# Fitting a nanobody to an integron-associated effector binding protein

How does a binder grip a surface where acidic, basic and aromatic side chains lie close together on β-strands and loops? Charged groups and backbone atoms that lose their water need new partners, while nonpolar surfaces need a close fit. That is the problem posed by this site on an integron-associated effector binding protein domain-containing protein from Alteromonadales.

The target sequence, which may be one domain of the protein: MEVKSINLRSSTADCKEQPTVEWSNFDLSVRFKNWMNEDVQLNFFDVPHFKFLSSDESTVSNLSDDQVYEVQSSDLLENLIQCDEIAAEEGFKHWFIGFNEIGSFIEVVFRSFTEK

The starting nanobody: QVQLQESGGGLVQAGGSLRLSCTTSGFTFNTGAASWFRQAPGEEREFVGAISWRFGRTDYADSVEGRFTISRDNAKNTFYLQMNSLKTEDTAVYYCARPRDGHVFTNLPDYYGVWGQGTQVTVSS

Here is the predicted structure of the unmutated complex.
């Protein structure tokens, strides 16, 4: 799996508390306090897929769980296209969002996002 | 070559309304996303709101939610920002913008590749 690091405005590293995740009407909201104890909210729109992964899982075991990654040439996106769940030209992205204090990633497929 | 042109700015009293327009050339809005940003003197550009065409998805900055509405007229290749209940803190130059990935939006300005020249909105007390 080939990935590219994503630089958000806020780091997900060393968050003091477990992130709060809400999914409703295909939108995913991830709320956390960053290492400076500031509130951060990531909003992902048009989400057909998300899940939690332990950093130990083979899919992500060689990634640093203190970073955010975009998957290049994603097999998951290709499968969603082949199953007619999404279309290739719609701009869907596939990210892994690492939360090192809980040893986990959030995997998300989405179109648009905001960081508030 | 894609170009964006804002219009409709001006002076308005607090509590009033104003409608901004963004006209495009070189592409149509009916297949992609577009956003409004604003910039007050001495500040960085601030996200106001965005629309994605295919799903009709919109999002707005908290400071304008419920007061501002984004709409479009595909026949005119025009994108609008309706601003109601204006406050003095809404005073800024307003820009329309198109993301480099023309199908999706974000509130982060670095993801935008095409910007209009801006239109001044001044809200007096």

Every structure described here, and every verdict on whether binding rises, falls or holds steady, comes from computation rather than measurement. Residues are numbered sequentially along each chain, not by an antibody scheme. Each design is made from, and compared with, the best one so far, called the reference.

## Design 1: S52R

What happens when the small Ser52 in the nanobody's CDR2 loop becomes arginine?

Result: S52R is predicted to diminish binding, so the starting design remains the reference. Ser52 hydrogen-bonds to target Arg111, whereas the variant cannot be placed reliably. A long, positive side chain plausibly crowds or repels the target's arginine.

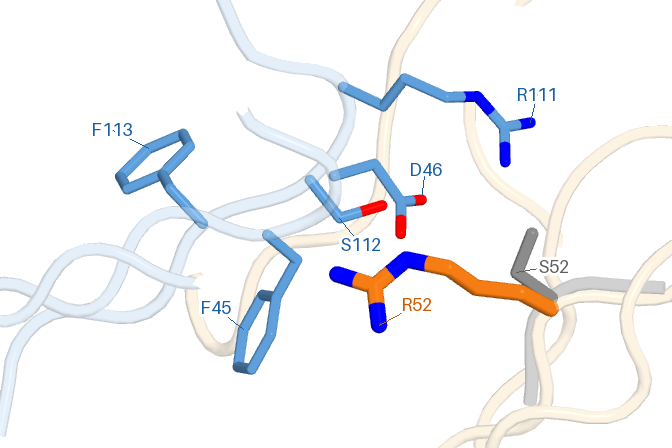
S52R laid onto the earlier pose, with the old side chain gray, the new one orange and target residues, including Asp46 and Arg111, blue. The close-ups each come from a single predicted structure, whose polar contacts are dashed; the text counts only contacts that most of the models share.

## Design 2: S52D

How does aspartate fare at the same position?

Result: Computed binding goes up, and S52D enters the reference. The hydrogen bond to target Arg111 becomes a salt bridge, and binder Asp62 gains one with target Lys116. Negative ranks above neutral and neutral above positive, which suggests that charge matters at position 52.

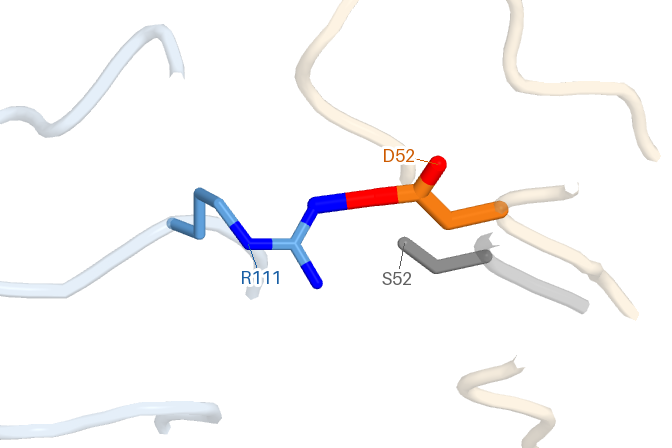
S52D beside target Arg111.

## Design 3: Y111N

What follows if Tyr111, in the binder's CDR3 loop, becomes asparagine?

Result: Computed binding goes down sharply, and the tyrosine stays. In the reference it rests against target Phe113 and hydrogen-bonds to the backbone of target Asn7. The variant has no dependable pose, probably because asparagine lacks both the ring and the reach.

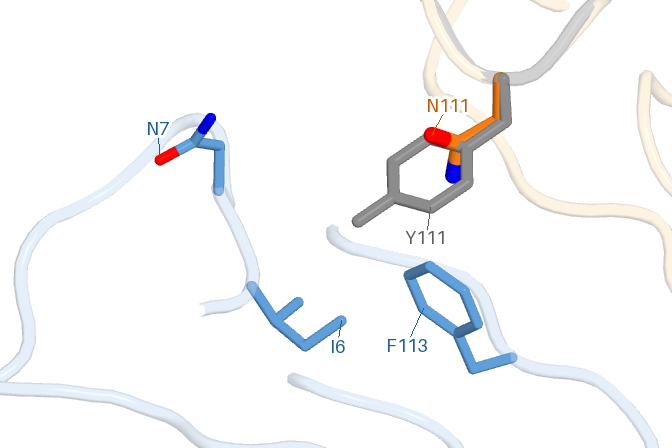
Y111N laid onto the earlier pose, with target Ile6, Asn7 and Phe113.

## Design 4: F105G

How does the design respond when Phe105 in CDR3 becomes glycine?

Result: F105G is predicted to diminish binding greatly and is dropped. Phe105 lies against target Phe45 and Ser112, while its backbone hydrogen-bonds to target Ser112 and Phe113. No convincing complex emerges with glycine. It could in principle make the same backbone bonds, so lost packing and added flexibility are the likely causes.

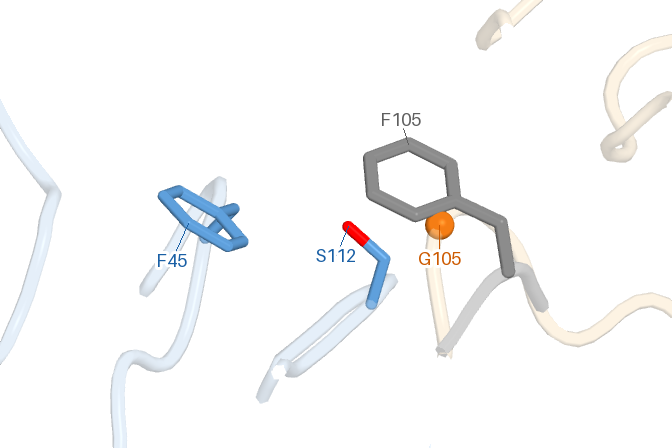
F105G with target Phe45 and Ser112.

## Design 5: F55G/F105Y

What if Phe55 in CDR2 becomes glycine while Phe105 becomes tyrosine?

Result: The pair is predicted to boost binding, and both mutations join the reference. Gly55 gives up the packing of Phe55 against target Glu90 and Arg111. Tyr105 keeps the contacts of Phe105, and binder Val104 now meets target Gly91. These contacts do not clearly explain the gain, and neither mutation can be credited alone.

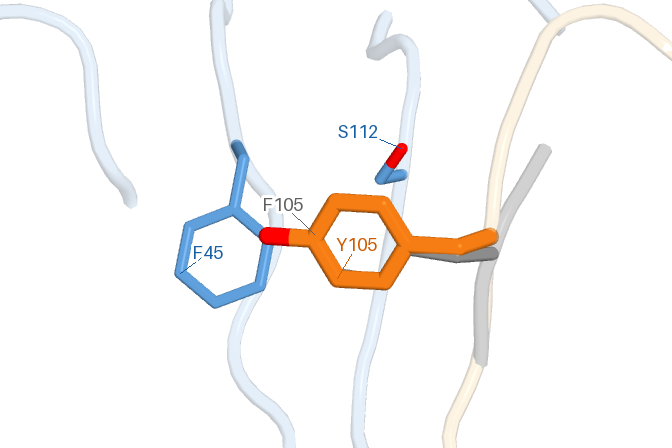
F105Y with target Phe45 and Ser112.

## Design 6: H103Y

What does exchanging His103 in CDR3 for tyrosine do?

Result: Computed binding goes up substantially, making this the new reference. His103 touches target Gly91 and hydrogen-bonds to the backbone of target Glu89 and, through its own backbone, to target Arg111. Tyr103 instead nestles against target Lys93, Trp95 and Phe113, hydrogen-bonding to Glu70 and Trp95. A ring with a polar tip seems well suited to this partly aromatic, partly charged patch.

The surroundings shift too. Binder Asp101 moves its salt bridge from target Lys93 to Lys4, and the backbones of binder Asp101 and Thr31 gain bonds to target Lys93 and Arg111, respectively. Binder Arg54 loses its salt bridge to target Glu90, and Tyr105 its backbone bond to target Ser112.

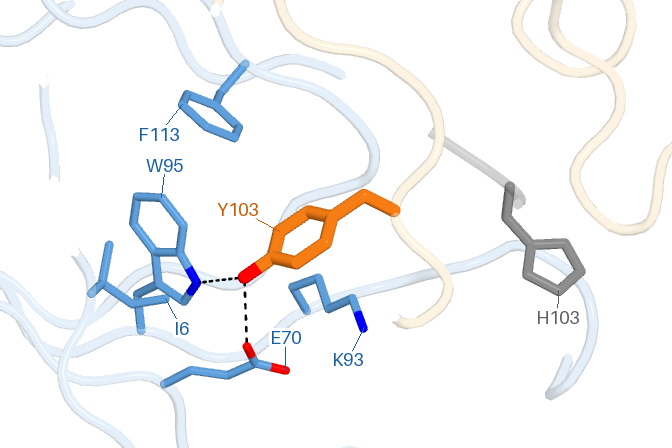
H103Y with the old binder laid onto the new pose, among target Glu70, Lys93, Trp95 and Phe113.

## Design 7: F29S/V104F

How do serine at position 29 in CDR1 and phenylalanine at 104 in CDR3 fare together?

Result: They are predicted to diminish binding markedly, and neither is kept. Position 29 has no lasting target contact in either form. Val104 fits against target Gly91, Arg111 and Ser112, whereas Phe104 meets Lys93 and Ser112. Binder Thr31 and Asp101 lose their recently gained bonds. The bulkier ring may displace the loop, although F29S could also disturb the nanobody itself.

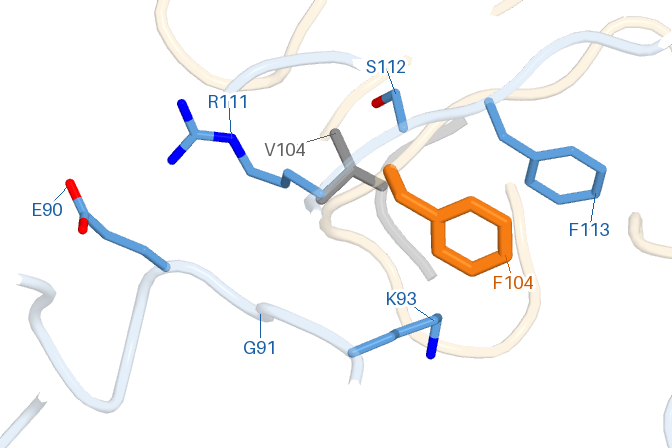
V104F with target Gly91, Lys93, Arg111 and Ser112.

## Design 8: Y103G

What is the effect of glycine in place of binder Tyr103?

Result: Computed binding goes down steeply, so Tyr103 stays. The contacts with target Glu70, Lys93, Trp95 and Phe113 vanish, and Gly103 only grazes target Arg111. The neighboring changes seen with H103Y also reverse, suggesting that the tyrosine side chain organizes this part of the interface.

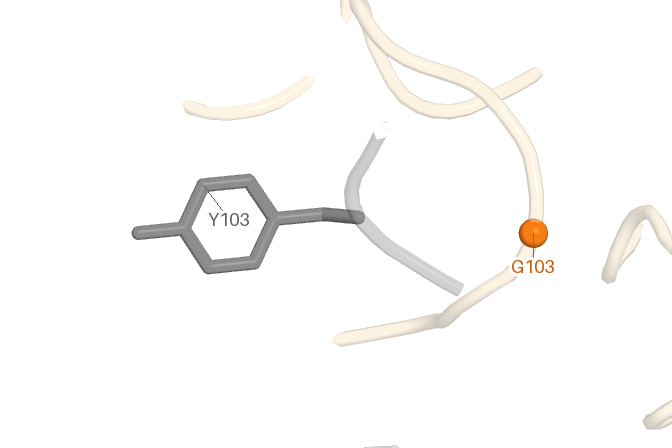
Y103G with the old binder laid onto the new pose.

## Design 9: T31D/N107R

What happens with aspartate for Thr31 in CDR1 and arginine for Asn107 in CDR3?

Result: This combination is predicted to diminish binding severely, leaving the reference unchanged. Thr31 bonds through its backbone to target Arg111, while Asn107 sits against target Thr114 and hydrogen-bonds to the backbone of Glu115. The variant's pose is too uncertain to show which new charge is at fault, if either.

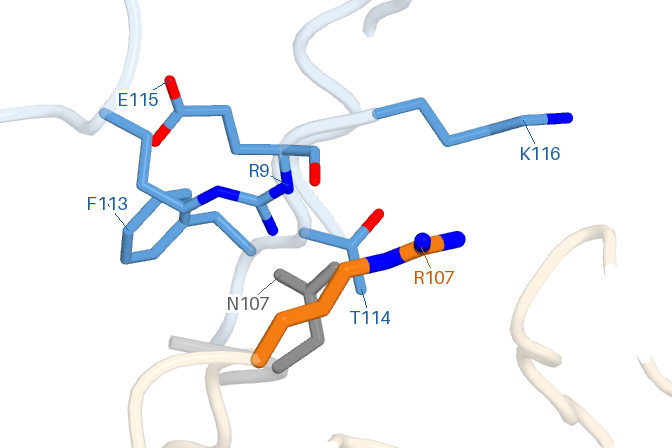
N107R with target Arg9, Thr114, Glu115 and Lys116.

## Design 10: V104P

Proline is close to valine in size, so how does it compare at binder position 104?

Result: Computed binding goes far down, and Val104 is retained. Its packing against target Gly91, Arg111 and Ser112 gives way to an unreliable pose. Proline restricts the backbone and lacks an amide hydrogen, so it may distort the loop just where binder Tyr105 pairs with the target's backbone.

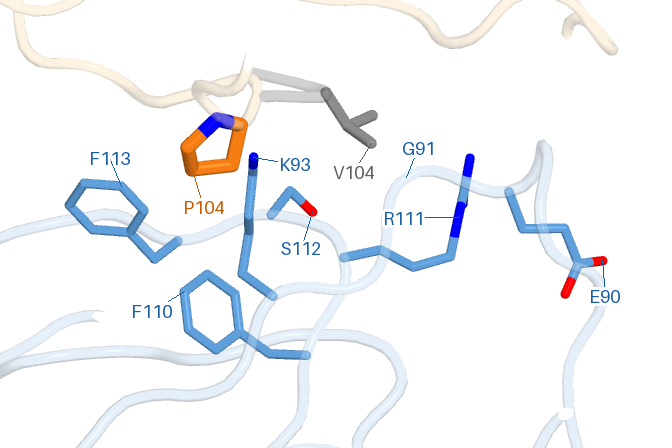
V104P laid onto the earlier pose, with target Gly91, Arg111 and Ser112.

## Design 11: D52S/N107W

What if binder Asp52 returns to serine while Asn107 becomes tryptophan?

Result: The mutations are predicted to diminish binding greatly and are discarded. Asp52 lies near the like charge of target Asp46, but removing it also removes the salt bridge to target Arg111. Tryptophan replaces the small amide that meets target Thr114 and Glu115. No trustworthy pose results, and both changes may contribute.

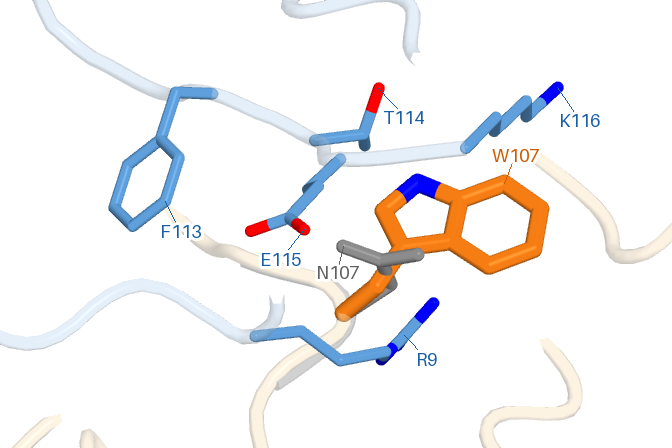
N107W laid onto the earlier pose, with target Arg9, Thr114 and Glu115.

## Design 12: T31V/N107D

How do two replacements of similar shape fare, valine for binder Thr31 and aspartate for Asn107?

Result: Computed binding goes down heavily, and the reference stands. The variant cannot be positioned with confidence. Unlike asparagine, aspartate has no side-chain hydrogen to donate to the backbone of target Glu115, and that residue's charge may repel it. T31V could also unsettle the backbone bond to target Arg111.

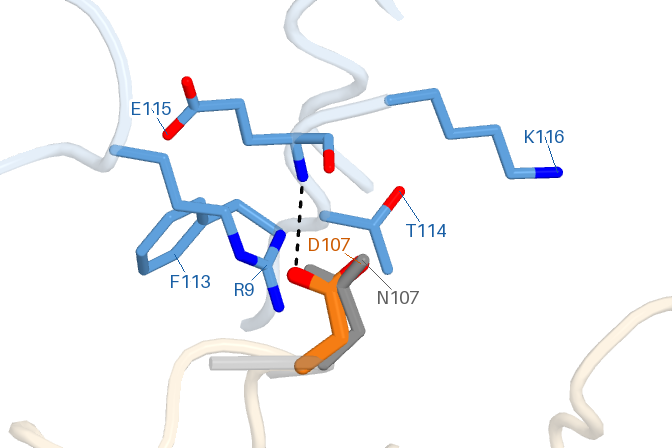
N107D with target Arg9, Thr114 and Glu115.

## Design 13: D101E/Y111T

Within CDR3, what comes of lengthening Asp101 to glutamate and shortening Tyr111 to threonine?

Result: Computed binding goes down, so neither mutation is carried forward. Glu101 keeps the backbone bond to target Lys93 but not the salt bridge to Lys4. Thr111 loses the tyrosine's hold on target Asn7 and Phe113. Elsewhere, binder Tyr103 slips off target Phe113 while Asn107 gains a backbone bond to it. The losses apparently outweigh the gains.

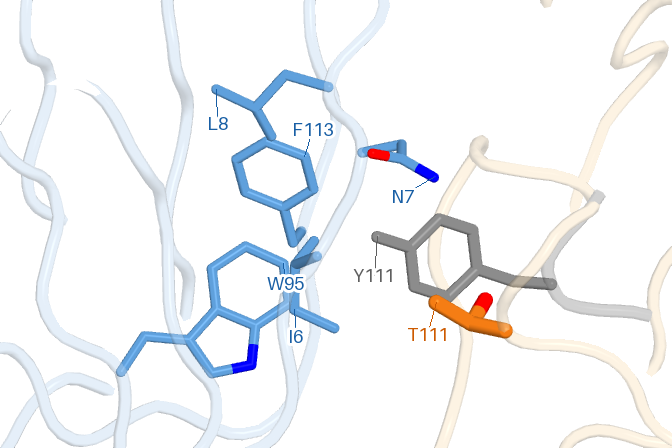
Y111T with target Asn7, Trp95 and Phe113.

## Design 14: T106D/L108V

What follows when Thr106 becomes aspartate and Leu108 becomes valine, both in CDR3?

Result: The pair is predicted to diminish binding strongly and is set aside. Thr106 touches target Phe113 and hydrogen-bonds to its backbone, and Leu108 spans target Leu8, Arg9, Phe113 and Glu115. The variant lacks a credible pose. A charge beside the aromatic ring, valine's shorter reach, or both could be responsible.

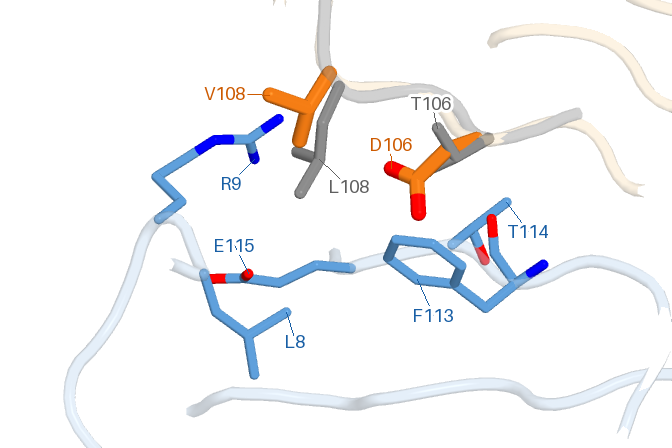
T106D/L108V laid onto the earlier pose, with target Leu8, Arg9, Phe113 and Glu115.

## Design 15: D101Y/Y103W

How does CDR3 take to more aromatic surface, with tyrosine at 101 and tryptophan at 103?

Result: Computed binding goes down by a wide margin, and the reference is unchanged. No reliable complex is obtained. Tyr101 cannot form the salt bridge to target Lys4, and the larger Trp103 lacks the hydroxyl that presumably bonds to target Glu70 and Trp95. Either loss could matter.

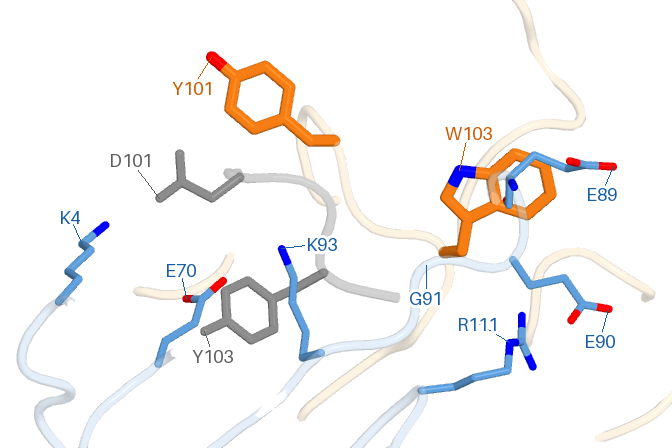
D101Y/Y103W laid onto the earlier pose, with target Lys4, Glu70 and Lys93.

## Design 16: G55Y/Y103N

What if Gly55 in CDR2 becomes tyrosine while Tyr103 becomes asparagine?

Result: The exchange is predicted to diminish binding and is not kept. Where Gly55 only brushes target Asp46 and Arg111, Tyr55 hydrogen-bonds to target Glu90 and leans on Arg111. Asn103, however, leaves the patch around target Trp95 and bonds to Glu89 and Arg111, much as histidine does. The added CDR2 contacts seem not to compensate.

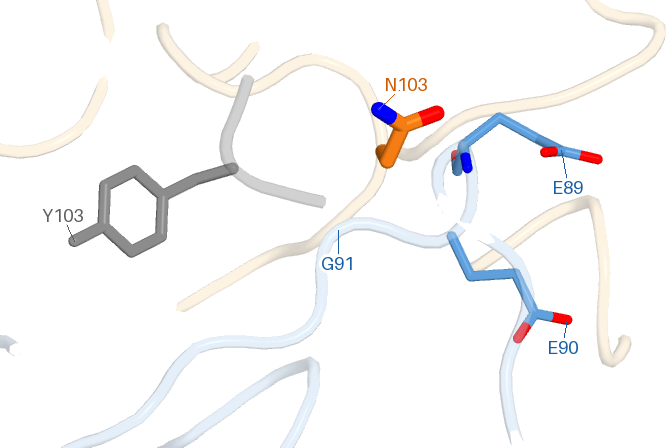
Y103N with the old binder laid onto the new pose, beside target Glu89, Glu90 and Gly91.

## Design 17: N107W

What does tryptophan at binder position 107 do on its own?

Result: Computed binding goes down sharply, and Asn107 remains. The asparagine's fit against target Thr114 and Glu115 is replaced by no well-defined pose, perhaps because the indole is too bulky. N107W is therefore enough for a large predicted loss even without D52S.

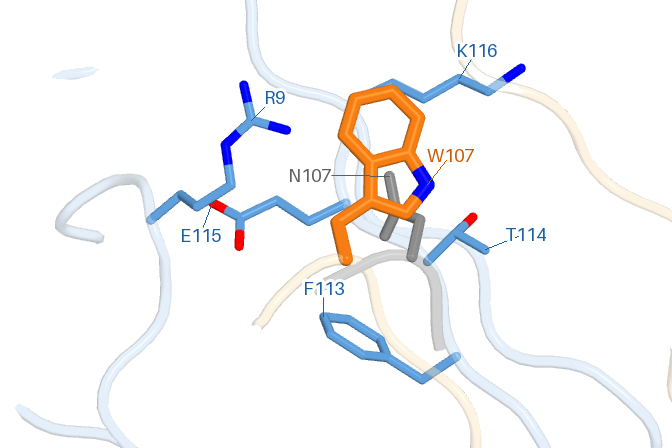
N107W with target Arg9, Thr114 and Glu115.

## S52D/F55G/H103Y/F105Y together

Design 6 is the best overall, with computed binding far above that of the starting nanobody.

Its sequence: QVQLQESGGGLVQAGGSLRLSCTTSGFTFNTGAASWFRQAPGEEREFVGAIDWRGGRTDYADSVEGRFTISRDNAKNTFYLQMNSLKTEDTAVYYCARPRDGYVYTNLPDYYGVWGQGTQVTVSS

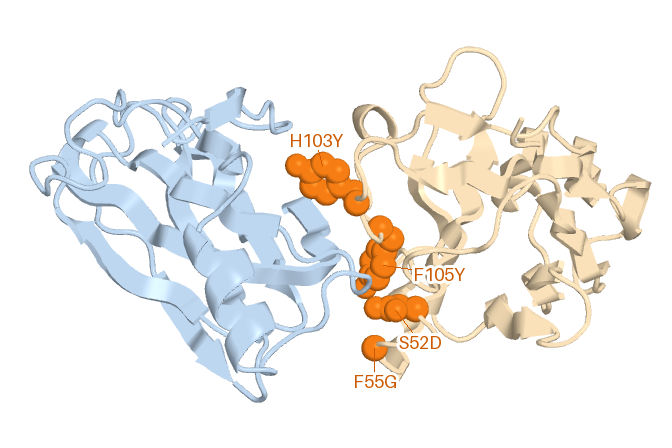
The whole complex, with the target pale blue, the binder pale orange and side chains that differ from the start as orange spheres.

## What does this target want from a binder?

The predictions favor a CDR3 that follows the target strand from Arg111 to Glu115 and gathers around target Phe113. Binder position 103 does best as tyrosine, whose ring and hydroxyl suit target Glu70, Lys93 and Trp95. Next to it, the favored binder residues are a compact valine at 104 and an aromatic ring at 105. A small neutral amide suits 107, and tyrosine at 111 reaches both target Asn7 and Phe113. Binder Asp101, Thr106 and Leu108 add a salt bridge, a hydrogen bond and nonpolar packing, respectively, although they are tested only in paired mutations.

In CDR2, the predictions favor aspartate at 52 opposite target Arg111, and position 55 can do without a side chain. Binder Arg57, never varied, pairs with target Asp27 and Asp46.

The clearest things to avoid in the binder are arginine at 52, glycine at 103 or 105, proline at 104, tryptophan at 107 and asparagine at 111. Across this site, the predictions favor side chains matched to their partners in charge, reach and hydrogen bonding over bulk alone.